# Editing a minibinder against a Bifidobacterium methyltransferase

The target, methylated-DNA--protein-cysteine methyltransferase from Bifidobacterium: MQGFATYASEYGPVRVDWQDDAVVRLRIIPQADYDADGAGETTGLTDETFRELEQYFAGELRRFTVPIAFASGTPFQQAVWRALLQIPYGETRTYAQIAEAVGHPKAVRAVGSANNRNPIPFIVPCHRVVGANGNLVGYAYGVEMKRSLLQMEMRTLGQ

The starting design, a 71-residue minibinder: SIEEYLENPEEFAYYLMGGMPELISREELDALFRELRRENPALAREVVEVFKNGSDEEKERAAEKVSFELD

Backbone model:
Amino acid sequence: MQGFATYASEYGPVRVDWQDDAVVRLRIIPQADYDADGAGETTGLTDETFRELEQYFAGELRRFTVPIAFASGTPFQQAVWRALLQIPYGETRTYAQIAEAVGHPKAVRAVGSANNRNPIPFIVPCHRVVGANGNLVGYAYGVEMKRSLLQMEMRTLGQ
Amino acid sequence: SIEEYLENPEEFAYYLMGGMPELISREELDALFRELRRENPALAREVVEVFKNGSDEEKERAAEKVSFELD
Repeated sequence: MQGFATYASEYGPVRVDWQDDAVVRLRIIPQADYDADGAGETTGLTDETFRELEQYFAGELRRFTVPIAFASGTPFQQAVWRALLQIPYGETRTYAQIAEAVGHPKAVRAVGSANNRNPIPFIVPCHRVVGANGNLVGYAYGVEMKRSLLQMEMRTLGQ
Repeated sequence: SIEEYLENPEEFAYYLMGGMPELISREELDALFRELRRENPALAREVVEVFKNGSDEEKERAAEKVSFELD
């Protein structure tokens, strides 16, 4: 079984895709894609996912509890995404640290590529991976959003 | 240059950079492909063939191999 639902948000339409009772993809999509694909059909899972996402953006949720699964990706990509899940709220890791964590300490470029391919942003925290000097290299929704999420998380922890 | 080997170098950049081709300049991509041809000519030939005739999954795997090779 599979499906999707799309929700309005301050960042534009948010699409949640699910398969077999797990979230498999999360995207902020252009309005044109929403107009073309429609809103889909909400489920308990998609409603809970969006509720947690709203809480996360408000700085009110530090850990997602909805079930996720990786329905695609190479074994290496999936290993990287699982390693991202271990980065605590308000912390960062370098690409080299992730490469070491997945057993391929030289594979820094490959980790960067896998990080960019993350199918479930926010829940799988690819925004918490940074360059060796703390520089923000790339992010699906722009470097400014990556910076804003990291600043929000750090600020929330300092409370 | 990479255009001598690939009809669409930007597609290769897309897969190599995990869907963000803007993170690599054409000059950087040319240099990367030249290094690949020197260090692993068999993989360079695989890339040419895959990006000409291959599936999306084959392109993904080939680009991943390139990343490992050049790391």

The target site comprises F76, Q77, V108, R109, A110, S113, N116 and R117 in helices, and T74, H104, K106, A107 and V137 to A140 in loops. The binder meets it with helix 1, the following loop, helix 4 and its terminal residue.

Nothing here is measured experimentally: all structures and binding effects are computational predictions. Each mutant is made from, and compared with, the best binder so far, called the reference.

## F68A

Binder F68, in helix 4, rests against target F76, H104, A107 and A110. What happens when alanine replaces it?

Predicted binding is greatly reduced, and the mutant has no reliable placement on the target. A methyl group probably cannot fill the largely nonpolar space that the ring occupies.

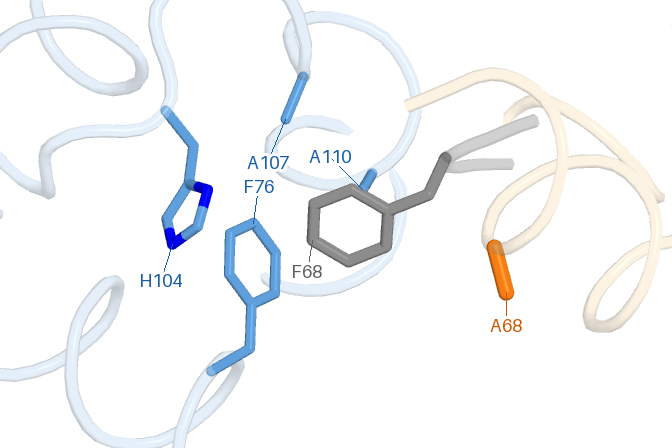
F68A beside target F76, H104, A107 and A110, with the old side chain gray, the new one orange and target residues blue. These views use one predicted model apiece and draw its polar contacts as dashes; some don't hold up in repeat predictions, and the text doesn't count them.

## G19Y

G19, in the loop after helix 1, only grazes target R117. How does tyrosine fare here?

The calculation disfavors it and leaves the binding position uncertain. The loop may need glycine's flexibility, or it may lack room for a ring.

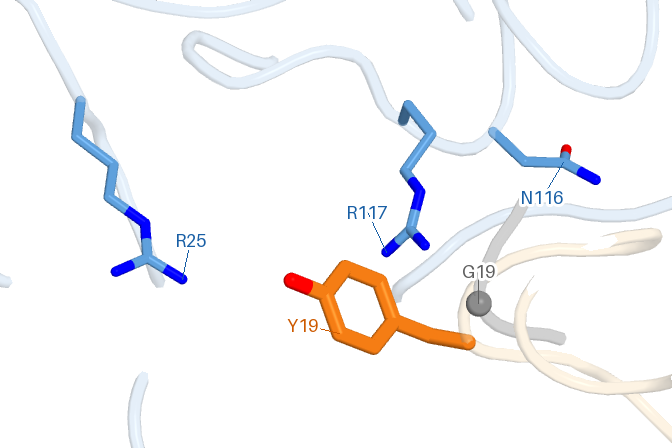
G19Y overlaid on the reference pose, near target R25, N116 and R117.

## E60D

E60, in helix 4, forms a hydrogen bond with target Q77 and a salt bridge with R117. What does shortening it by one carbon do?

The modelled interface improves, making this mutant the reference. D60 keeps the salt bridge and gives up the bond to Q77. The shorter acid may hold the charge pair with less flexibility to lose.

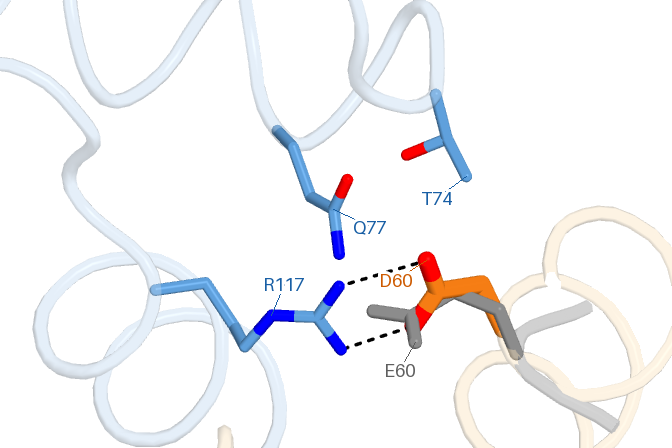
E60D with target T74, Q77 and R117.

## L16K, L23F, R61K and D71E

The backbone of L16 hydrogen-bonds to target S113, while L23 brushes target N116 and V137, and R61 brushes T74. Terminal D71 lies against target K106, A107 and R109, bonds to the backbone of R109 and A110, and pairs with R109's charge. What follows from editing all four?

The set is expected to reduce affinity sharply, and no dependable complex emerges. Glutamate may overreach the backbone site that aspartate fits, although the other edits could also be responsible.

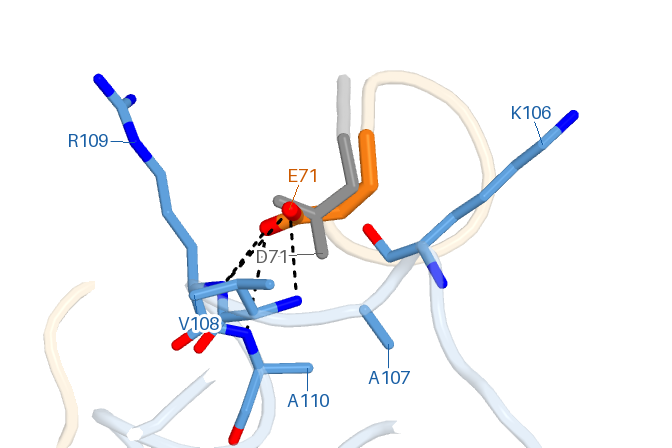
D71E beside target K106 to A110.

## M20L, E39R, E57L and R61E

Loop residue M20 lies against target N116, Y139 and A140. E39 in helix 2 and E57 in helix 4 have no lasting target contact, and R61 grazes target T74. How does this combination compare?

It is predicted to boost binding, and all four edits are carried forward. L20 retains contact with N116 and Y139, while L57 and E61 lightly touch T74. Leucine may offer a less flexible nonpolar fit at position 20, but no single edit can take the credit.

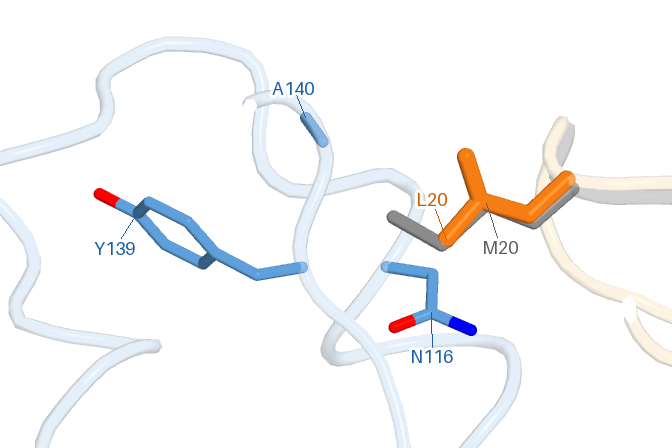
M20L with target N116, Y139 and A140.

## L16A, L57F, E61Y and F68Y

L16 bonds through its backbone to target S113, L57 and E61 skim target T74, and F68 meets target F76 and A107. What comes of trimming the first and placing new aromatic side chains at the others?

The modelled interface deteriorates severely, leaving no trustworthy arrangement. Added bulk along helix 4 or weaker support for helix 1 could be the cause.

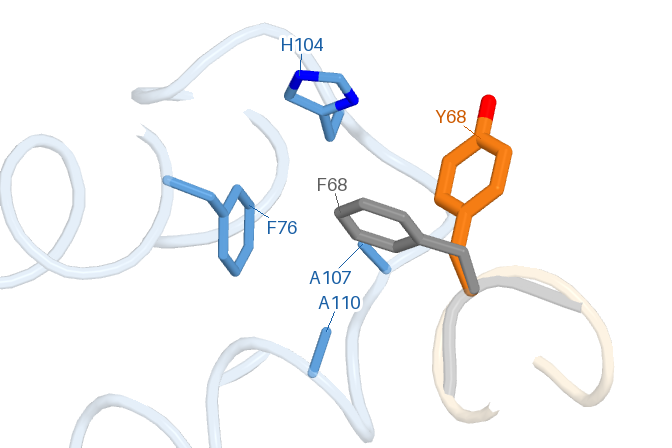
F68Y overlaid on the reference pose, with target F76, H104, A107 and A110.

## L57T, S67E, F68S and D71V

L57 grazes target T74, S67 sits against target R109 and A110, and F68 against F76 and A107. D71 pairs with target R109 and now bonds to the backbone from V108 to A110. What is the joint effect of these edits?

They are strongly disfavored by the calculation, which cannot place the binder with confidence. Losing both the ring and the terminal acidic side chain plausibly removes neighboring anchors.

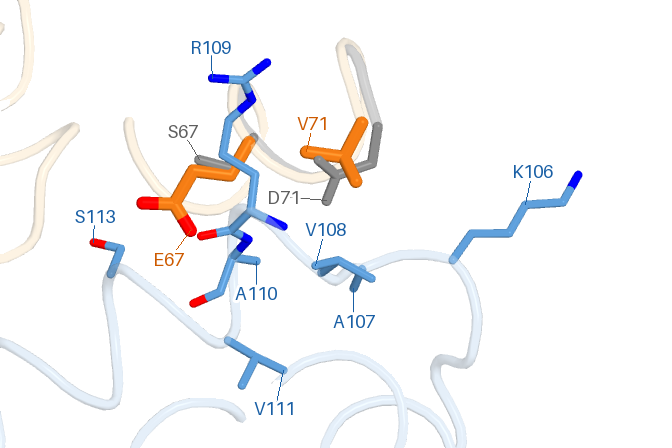
D71V and S67E overlaid on the reference pose, near target K106 to V111 and S113.

## L16A, L20V, L32S and D71N

L16 makes its backbone bond to target S113, L20 contacts target N116 and Y139, and L32 in helix 2 brushes target R109. D71 engages R109 and the backbone around it. What if the leucines shrink and the acid becomes an amide?

Predicted binding falls steeply, with no well-defined complex. Asparagine keeps aspartate's size without its charge, and the smaller replacements for leucine may loosen packing. These effects cannot be separated here.

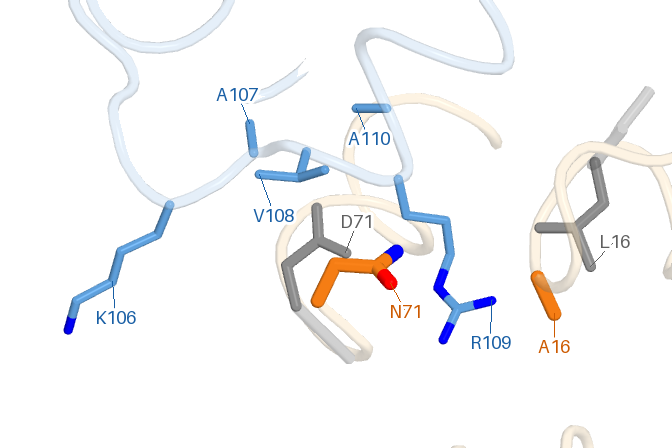
D71N and L16A overlaid on the reference pose, with target K106 to A110.

## Y15H, E22P, K52R and D60N

Y15 in helix 1 lightly touches target S113 and R117, and D60 forms its salt bridge with R117. Loop residue E22 and K52 in helix 3 have no persistent target contact. How does the interface respond?

This mutant is expected to reduce affinity greatly. H15 hydrogen-bonds to R117, and N60 bonds to Q77 and R117, but the salt bridge is gone. Neutral hydrogen bonds may be a poor exchange for a charge pair, and proline could also strain the loop.

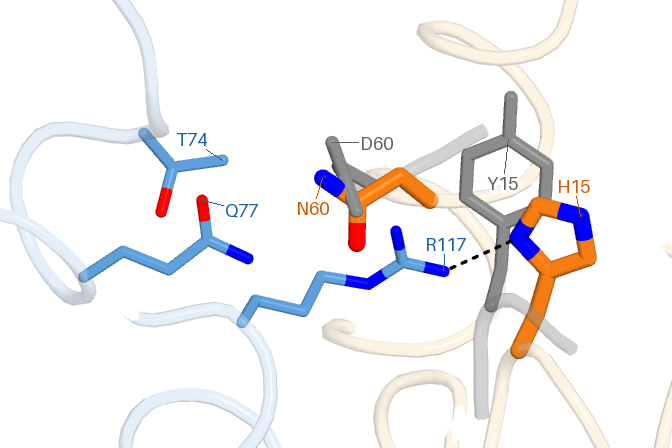
D60N and Y15H with target T74, Q77 and R117.

## L23F, L57R, E64P and L70F

E64, in helix 4, hydrogen-bonds to target T74 and lies against T74 and F76. L23 skims target N116, V137 and G138, L57 skims T74, and L70 makes no steady contact. What do these replacements bring?

The modelled interface deteriorates markedly, and the binder's position becomes uncertain. Proline is a likely contributor, since it disrupts helices and cannot make glutamate's side-chain bond, but it is not tested alone.

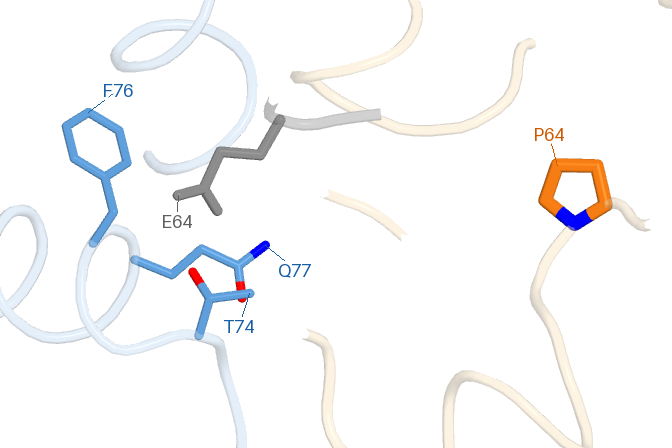
E64P overlaid on the reference pose, beside target T74, F76 and Q77.

## L20N

L20 nestles against target N116 and Y139. How does a polar side chain of similar size compare?

It is predicted to diminish binding substantially. N20 loses Y139 and scarcely reaches N116, and the backbone bond from binder L16 to target S113 disappears. Nonpolar packing at position 20 therefore seems to help seat the nearby backbone.

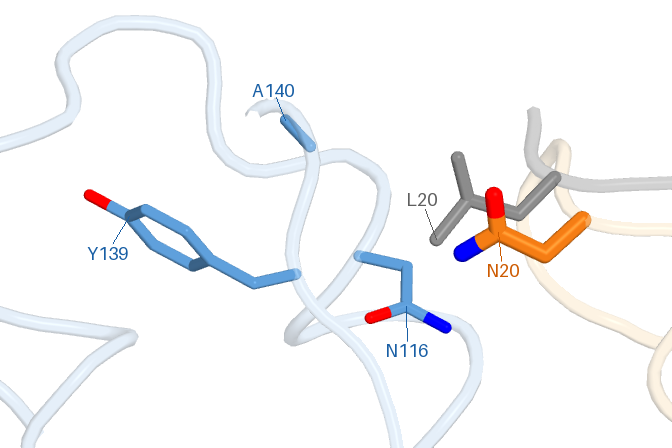
L20N with target N116, Y139 and A140.

## D71F

D71 contacts target K106, A107 and R109, with hydrogen bonds to the V108 to A110 backbone and a salt bridge to R109. What does phenylalanine do in its place?

The calculation heavily disfavors it. F71 only leans on R109, and binder S67 loses its contact with that arginine. Backbone NH groups at the start of a helix suit a carboxylate, which probably explains why a nonpolar ring serves poorly here.

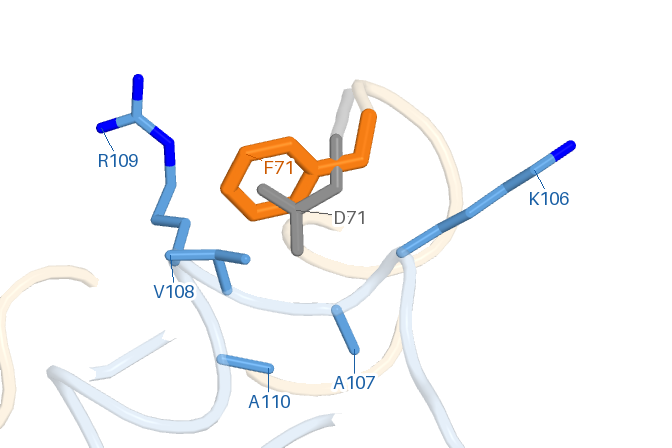
D71F beside target K106 to A110.

## F68W

In the reference, F68 touches target F76 and A107. What is the effect of a larger aromatic side chain?

Predicted binding is reduced. W68 keeps both contacts and adds target H104, and binder L16 gains contact with target R109, but D71 loses its bond to the A110 backbone. The larger ring may nudge the terminus out of place, costing more than the extra packing returns.

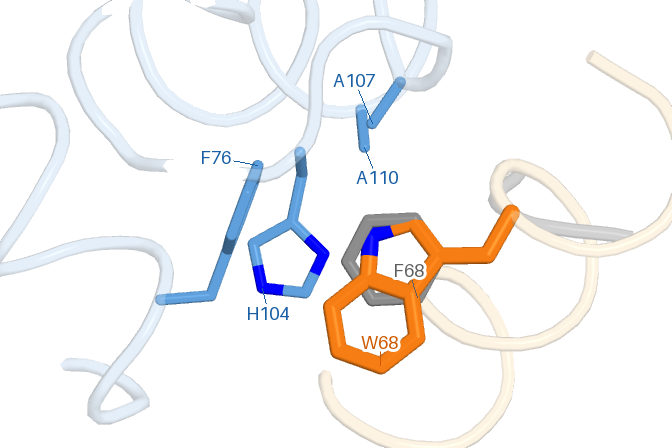
F68W with target F76, H104, A107 and A110.

## Y14F, L57E, E64D and D71Q

Y14 in helix 1 grazes target R117, and L57 grazes target T74. E64 engages T74 and F76, while D71 holds the target segment from K106 to A110. How do these edits fare together?

They are expected to reduce affinity considerably, and the model settles on no convincing complex. D64 might fall short of T74, and Q71 lacks the side-chain charge, though neither effect is isolated.

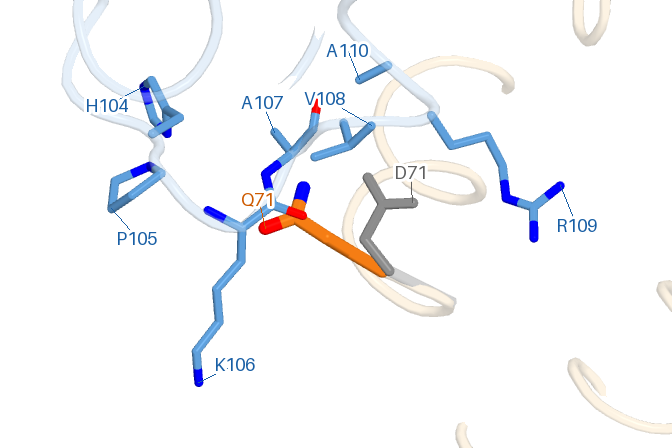
D71Q overlaid on the reference pose, beside target H104 to A110.

## L6F

L6 lies in a loop near the binder's N terminus and has no stable contact with the target. What happens with phenylalanine there?

The edit is favored by the calculation and joins the reference. F6 makes no stable target contact either, so the contacts do not explain the gain.

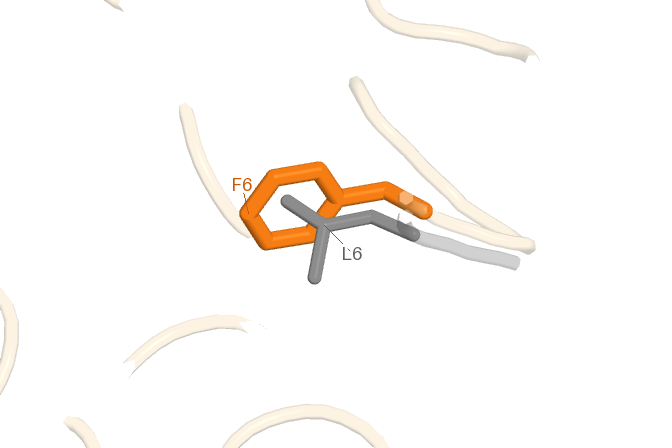
L6F, with no target residue close enough to be drawn.

## L20E

L20 still rests on target N116 and Y139. What does an acid do at this position?

The modelled interface deteriorates sharply. E20 hydrogen-bonds to N116 but loses the packing, and binder D71 loses contact with target K106. As with asparagine, a polar group appears unable to replace a nonpolar surface against Y139.

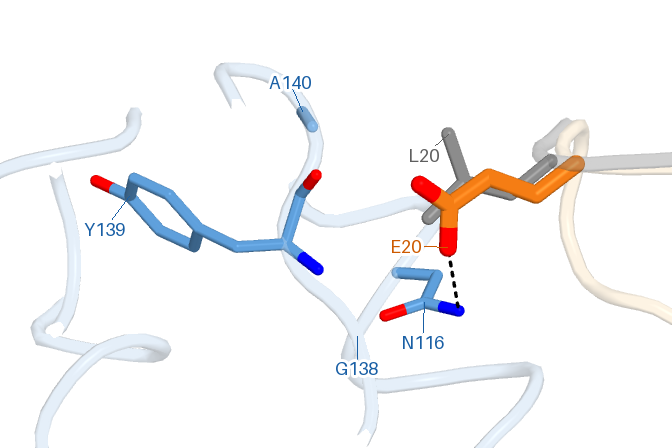
L20E with target N116, G138, Y139 and A140.

## L20E, S67I, F68A and D71Q

L20 meets target N116 and Y139, S67 meets R109 and A110, and F68 meets F76, H104, A107 and A110. D71 bonds to the target backbone from V108 to A110. What results from replacing them together?

The mutant is predicted to diminish binding greatly, and its placement is unreliable. This agrees with the separate results for L20E and F68A, and leaves the effects of S67I and D71Q unresolved.

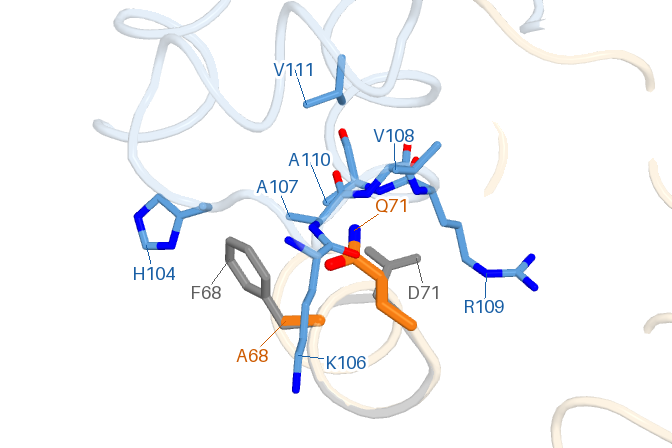
D71Q and F68A overlaid on the reference pose, with target H104 and K106 to V111.

## The final design and what the target wants

The best design carries L6F, M20L, E39R, E57L, E60D and R61E. Together these edits are expected to enhance affinity greatly over the start, and the interface is modelled with confidence.

Its sequence: SIEEYFENPEEFAYYLMGGLPELISREELDALFRELRRRNPALAREVVEVFKNGSDLEKDEAAEKVSFELD

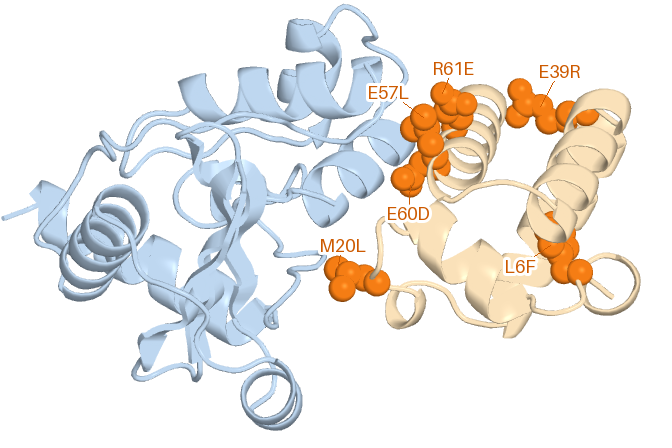
The final complex, with the target pale blue, the binder pale orange and side chains that differ from the start as orange spheres.

At the binder's C-terminal end, the predictions favor aspartate at 71, bonding to the target backbone from V108 to A110, and phenylalanine at 68, against target F76, H104, A107 and A110. Both alanine and tryptophan do worse at 68, as does phenylalanine at 71.

Elsewhere in helix 4, they favor a short acid at 60 facing target R117. The best design also keeps E64 against target T74 and F76, and the small S67 against R109 and A110, although neither is edited alone.

Around the end of helix 1, the backbone of binder residues 16 to 18 bonds to target S113 and N116. Here the predictions favor glycine over tyrosine at 19, and a nonpolar side chain such as leucine at 20, against target Y139. They argue against polar residues at 20, and against gaining new contacts at the expense of the existing backbone bonds or the R117 salt bridge.